# Shaping a minibinder against phosphoglycerate mutase

The target is phosphoglycerate mutase from Micromonospora.

Target sequence: MRTRLLYLTRHGEQDLTGHADTGSAEPDTGLSERGRRQAALLAERLRGRPFAAVHHGPLRRAAQTAEVVAAALPGVPVYATELAGDHLPHDTDPAGLPPAYAEFLAGFSTAERADGPRVTAAAVRRFAGPVADDGGAAGGEPVRELVVTHTFLIAWLVRQALDAPERRWLGSNHHNAGLTVIRYGPAGPPNLIAVNDVAHLPAELRGTGLPPDYLV

Starting binder: MEEVKKELEKFKETYKEKYPDIVELIEEIFEIDPEKAGKLIEIAFNLGMSHKFMLKLKEKAKKDLKKLKEKQ

The predicted pose of the binder on its target:
Amino acid sequence: MRTRLLYLTRHGEQDLTGHADTGSAEPDTGLSERGRRQAALLAERLRGRPFAAVHHGPLRRAAQTAEVVAAALPGVPVYATELAGDHLPHDTDPAGLPPAYAEFLAGFSTAERADGPRVTAAAVRRFAGPVADDGGAAGGEPVRELVVTHTFLIAWLVRQALDAPERRWLGSNHHNAGLTVIRYGPAGPPNLIAVNDVAHLPAELRGTGLPPDYLV
Amino acid sequence: MEEVKKELEKFKETYKEKYPDIVELIEEIFEIDPEKAGKLIEIAFNLGMSHKFMLKLKEKAKKDLKKLKEKQ
């Protein structure tokens, strides 16, 4: 078993212009201008690092973020995967939550509450562990992989790395193009190397939908 | 009362450009039931700001406003 260094990033800011008057359907739009700047700065931070692969969710905002980052990683294969999609990671038991949170979560569809957790479990099996040895490199170099995804999956993987109660995927916020790194060694618990690191982003490109007094 | 009004102004500043319709819904709820508006604002600030969450918040706010208007 080889160590995995799993890099997780939330897609750049989505362009919602022309959708502000609010159909109930979620639009599958690409990156805003701010989102492209965020992705470009992440790309510069990661340039030349020895990634084995870049994976991204199927939605346009994730695919476009991955395209920008991959331009800084020539020769690194890029894969689209439903496993990195925007899925409800867990059908959280409302019994342990304040009533307003329980009521809010009850708004998710029966299909989403069944399908999201199933896809999320598959993502854990694929990414949240060490890599099998290929027989070529005894004691082998760590396998570095990037996953361009959404807040929900990153929050779930951070929760799982800490062995926190399942409901605690709630309360883990991740900036657009923020960087989280989890190390999965062959023995012992996962290590959180970095969580929601935004050092590559200037202040004006940080914080996405949070009040100004929450910004770092 | 005054604290919820402060939170409403912060919510409006945070979301008015991206989600003006949700801001309007929360404002209408505040005029009828400030405590319910405050709880919706707390959810928005605490659960992270994915677009998927904001769409679910909008659906909840629409239902709450409808119920509040039916009681008037």

Every structure and binding outcome here is computed, and none has been measured.

## The rim and the loop after helix 3

Would D21E+K58Y+E59R strengthen the binder's grip? No, the predicted grip weakens. All three positions only graze the target to begin with, and Y58 and R59 do no more. The longer E21 presses against the target's D21, so repulsion between two acids may contribute. The starting binder remains the parent sequence, the one the next mutations are made on.

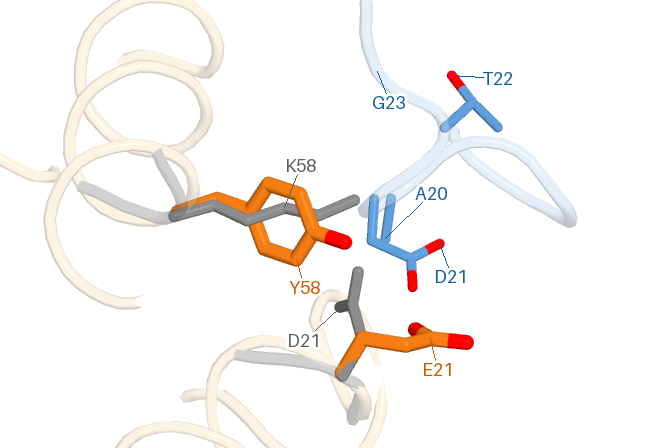
K58Y and D21E near target A20, D21, T22 and G23, with old side chains gray, new ones orange and target residues blue. Dashes in these pictures mark polar contacts in a single prediction; a bond that most other predictions lack is treated as absent in the text.

Is the E42D+M49Q variant worth synthesizing for tighter binding? Likely so: predicted binding improves. M49 simply rests on target G209, whereas Q49 hydrogen-bonds to target R10, N173 and H174. The shorter D42 keeps its hydrogen bond to target Y101 and adds one through its backbone. An amide plausibly suits the polar site around position 49, though either mutation could be responsible. Both enter the parent sequence.

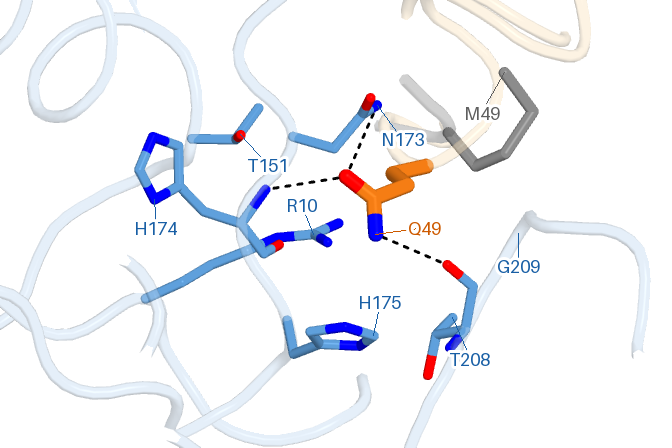
M49Q among target R10, N173, H174, T208 and G209.

What happens to affinity when D33M+K39E+D64F is introduced? Predicted affinity holds about steady. Positions 33 and 64 make no lasting contact before or after, and E39 leans on target A100 as K39 did, with no charged partner to sense the reversal. The parent sequence is unchanged.

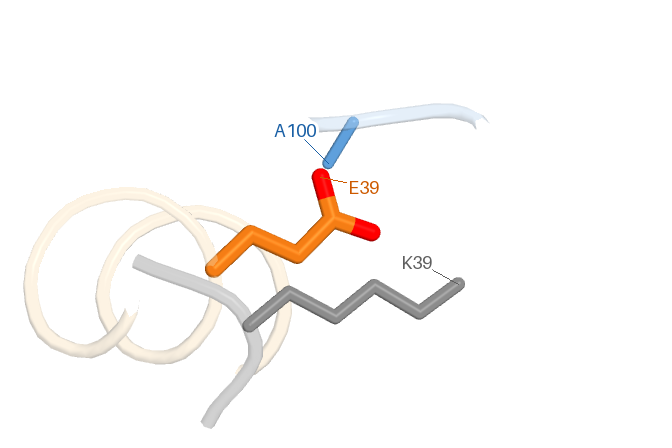
K39E beside target A100.

## Helices 3 and 4 and the target's aromatic residues

Is the F45K+K56N variant a weaker or stronger partner? Much weaker, the model suggests. F45, in helix 3, normally lies against target P211 and Y214, while K56, in helix 4, stretches across target F104 and F108 and hydrogen-bonds to G107. Charging the first and shortening the second may undo both patches, but the variant cannot be placed reliably, so its contacts are unknown.

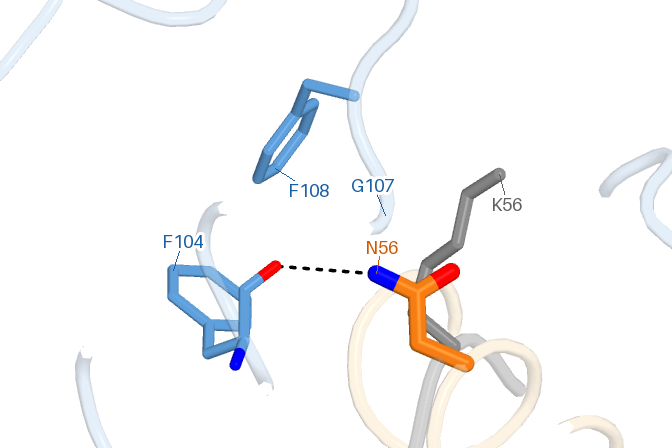
K56N with target F104, G107 and F108.

What happens to binding when the binder carries I43M+E59N? It is predicted to deteriorate sharply. I43 nestles against target A100, Y101 and F104. M43 trades Y101 for E103, and the binder's D42 loses its hydrogen bonds to Y101 too. Position 59 skims target S24 either way, so the loss of isoleucine's branched shape is the likelier cause.

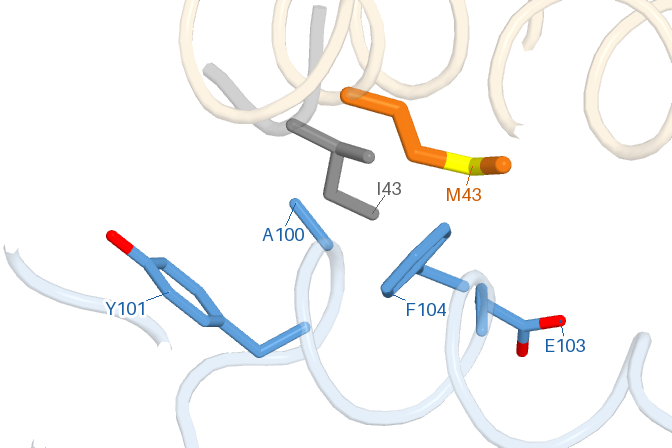
I43M against target A100, Y101, E103 and F104.

Is K18Y+F53Q+E59Y likely to make the binder stickier? No, it is expected to be far less sticky. F53 fills a hydrophobic pocket of target L88, F104, F108, F152 and W169, and polar Q53 retains only F104 and F152. Y18 finds hydrogen bonds to target E13 and R34, and Y59 settles on target S24, but the binder shifts. New peripheral contacts apparently cannot repay a poorly filled pocket.

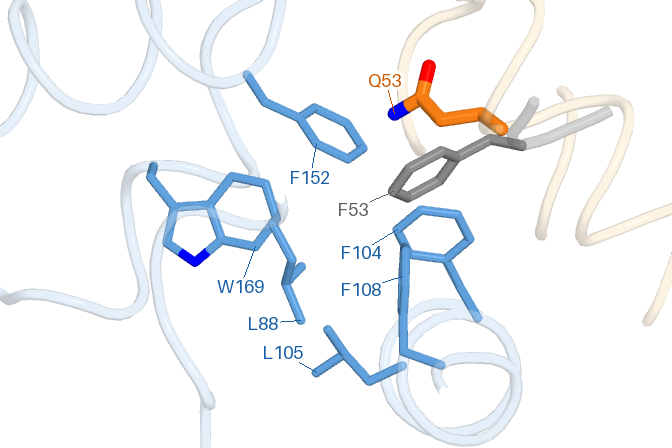
F53Q amid target L88, F104, F108, F152 and W169.

Would F45M+N46W+K56H tighten the grip? No, the modelled grip is far weaker. M45 keeps target P211 but loses Y214. Bulky W46 gives up asparagine's hydrogen bonds to target Y101, G171 and N173, lying instead against P98, A100 and Y101. H56 reaches neither target F104 nor F108. The binder shifts, and any of the three could be to blame.

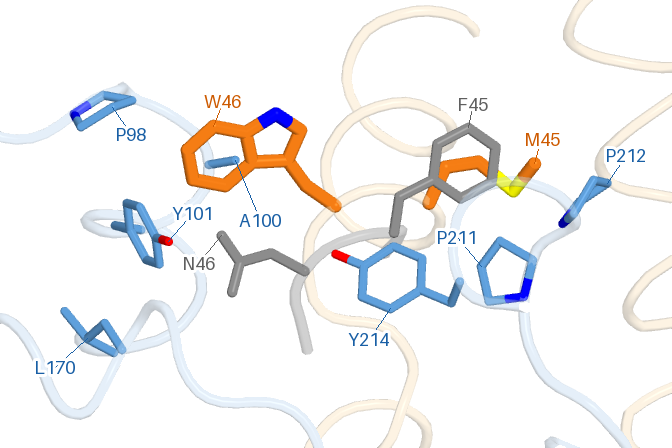
N46W and F45M near target P98, A100, Y101, P211 and Y214.

## The loop and its neighbors

Does the A44T+Q49T+S50W variant merit synthesis? No, it is predicted to bind much worse. Position 44 stays clear of the target, and T49 keeps hydrogen bonds to target R10 and N173 but loses H174. Where S50 touches only target F152, W50 also meets F104, T151, W169 and L170. The large ring may crowd the interface, since the binder's D42 lets go of target Y101.

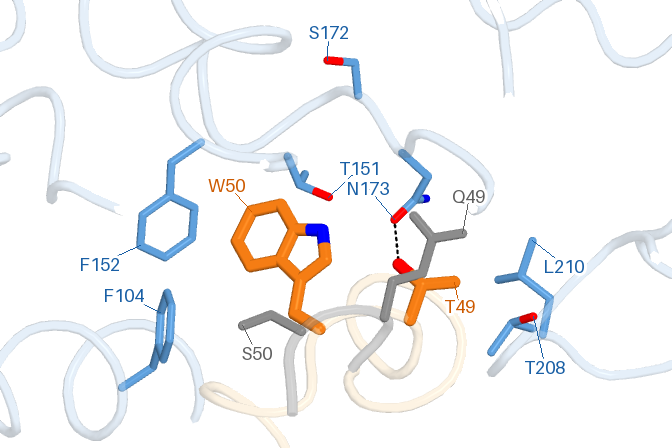
Q49T and S50W near target F104, T151, F152, N173 and L210.

How does affinity respond to A44G+Q49M+H51E? Computed affinity stays roughly level. G44, like A44, makes no lasting contact. M49 loses glutamine's hydrogen bonds, though its backbone finds target T151. Meanwhile E51 exchanges histidine's contacts with target L16 and E26 for salt bridges to R10 and R61 and a hydrogen bond to H11. Gains and losses may cancel, and the parent sequence stands.

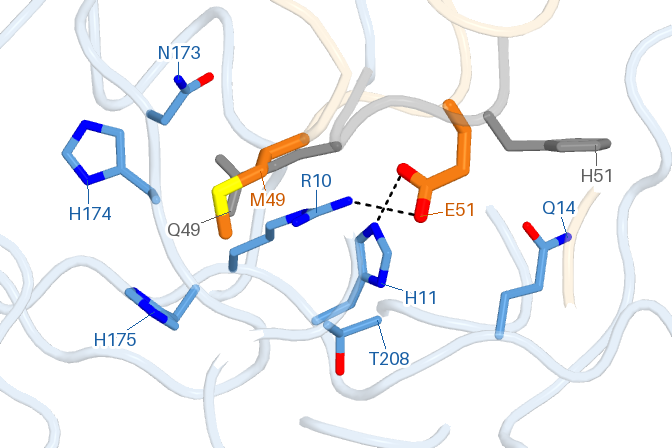
Q49M and H51E near target R10, H11, N173 and H175.

Does Y15Q+F45Y+G48S make a weaker or stronger partner? A weaker one, by prediction. Q15 keeps the hydrogen bond to target G209 but loses the ring that lay against it. Y45 preserves contact with target P211 and Y214, and S48 adds hydrogen bonds to target R10, N173 and H174, where glycine had none. These mostly favorable contacts do not explain the decline.

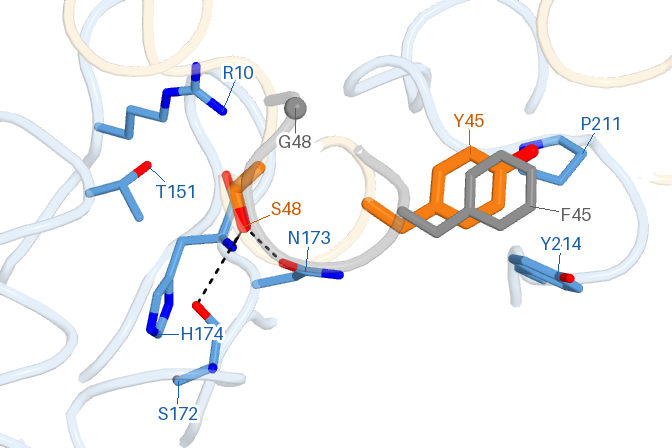
F45Y and G48S near target R10, N173, H174, P211 and Y214.

## The face along the target's A100 to F104

What becomes of binding with K18N+K39E+K60L? The prediction is that it improves. N18 rests on target L16, which K18 only brushed, and E39 stays on target A100. L60 gives up lysine's salt bridge to target E103, but lies against both E103 and F104, plausibly extending the hydrophobic contact. K39E also appeared in a neutral variant, which points to the other mutations without proving it. All three join the parent sequence.

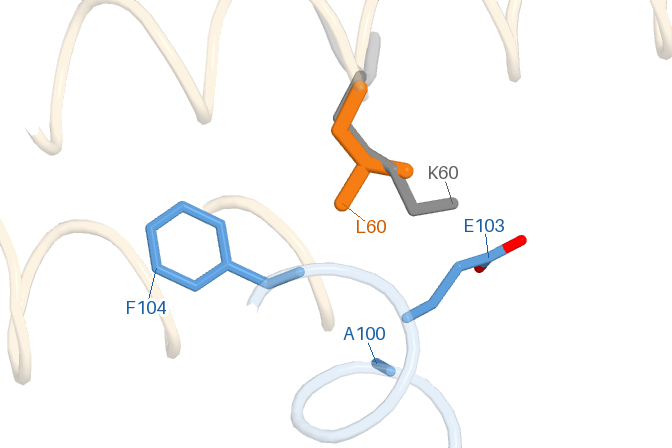
K60L beside target A100, E103 and F104.

Might I43V+F45Y+S50R make the binder stickier? No, the model has it far less sticky. V43 and Y45 keep their predecessors' partners, and R50 turns serine's hydrogen bond with target D86 into a salt bridge. However, the binder's L47 loses target Y101 and L170. A smaller residue at 43 or a larger one at 50 may unsettle the fit, but the contacts leave the cause open.

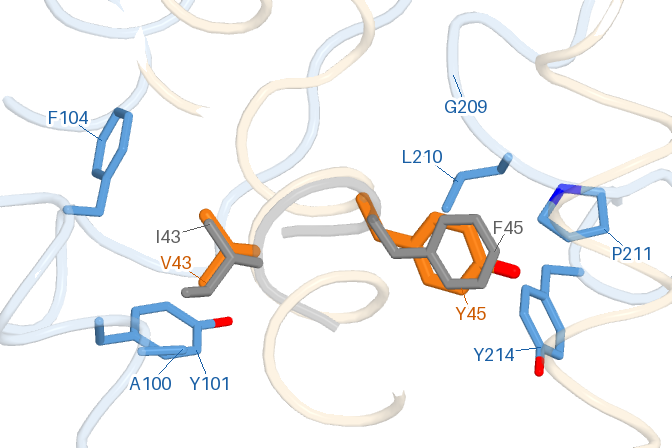
F45Y and I43V near target A100, Y101, F104, P211 and Y214.

Would I43E+K56H give a firmer hold? No, the predicted hold weakens greatly. E43 puts a charge in a hydrophobic spot and loses target F104. H56 keeps target F104 but forfeits F108, the hydrogen bond to G107 and the salt bridge that K56 now makes with E112. Lysine's long, greasy stem and charged tip seem hard to replace.

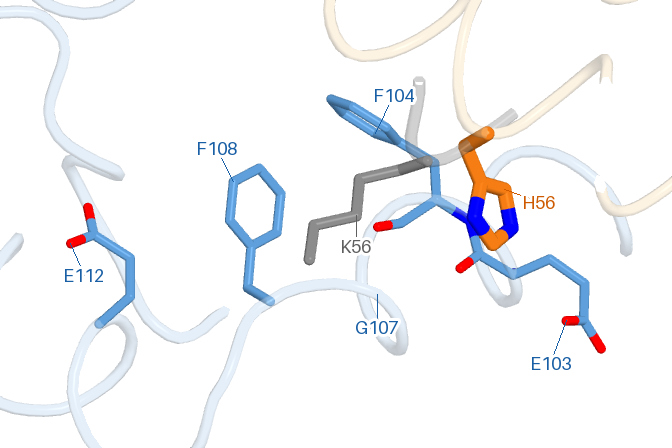
K56H with target F104, G107, F108 and E112.

Is I43V+Q49P worth making for tighter binding? No, it is expected to bind far worse. V43 again keeps isoleucine's partners. Proline has neither a backbone NH nor a polar side chain, and P49 lies on target G209 and L210 without Q49's hydrogen bonds to R10, T151 and H174. Its rigidity may also distort the loop, since the binder's L47 and S50 both leave target F152.

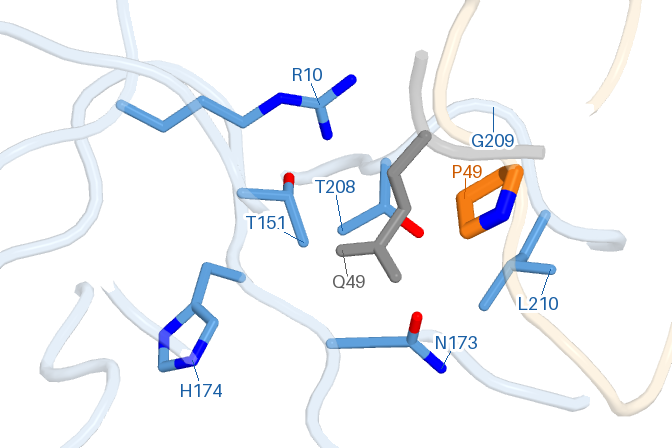
Q49P near target R10, T151, H174, G209 and L210.

Where does affinity go with E39F+I43M+L57M? Predicted affinity falls steeply. F39 scarcely reaches target A100, on which E39 rested, and M57 loses leucine's contact with target F104. M43 keeps all of isoleucine's partners this time, yet the binder's D42 again loses its backbone hydrogen bond to target Y101. Helix 3 may sit less well, even with hydrophobic replacements.

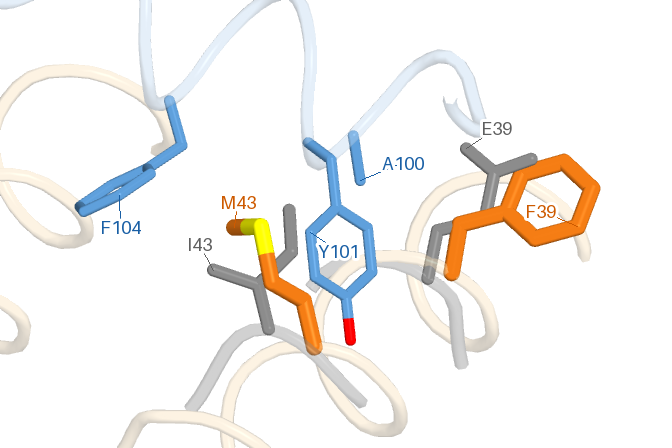
I43M and E39F near target A100, Y101 and F104.

## What this target wants

The best design carries K18N+K39E+E42D+M49Q+K60L. It is predicted to bind far better than the starting binder, with a confidently modelled interface.

Final sequence: MEEVKKELEKFKETYKENYPDIVELIEEIFEIDPEKAGELIDIAFNLGQSHKFMLKLKELAKKDLKKLKEKQ

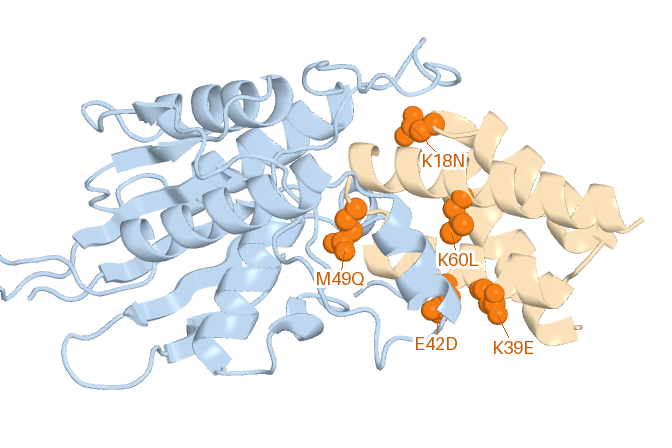
The final complex, with the target pale blue, the binder pale orange and side chains that differ from the start as orange spheres.

The predictions favor a closely fitted hydrophobic center: the binder's aromatic F53 in the pocket around target F152 and W169, with aliphatic I43, L47, L57 and L60 covering target F104. They also favor phenylalanine at 45, against target P211 and Y214, and a long, positive side chain at 56, crossing target F108 toward E112. Every variant altering I43, F45, F53 or K56 fares worse, although always alongside other mutations.

Around that center, the models favor hydrogen bonds from the binder's D42 and N46 to target Y101, from Y15 to target G209, and from Q49 to target R10, T151 and H174. Methionine at 49 appears tolerable in a variant that also places E51 against the target's arginines. Position 50 seems to need a small polar residue.

The predictions argue against polar replacements at binder positions 43 and 53, bulk at 46 or 50, proline at 49 and, more tentatively, a longer acid facing target D21. Extra contacts appear to be worth little when they disturb the fit of the center.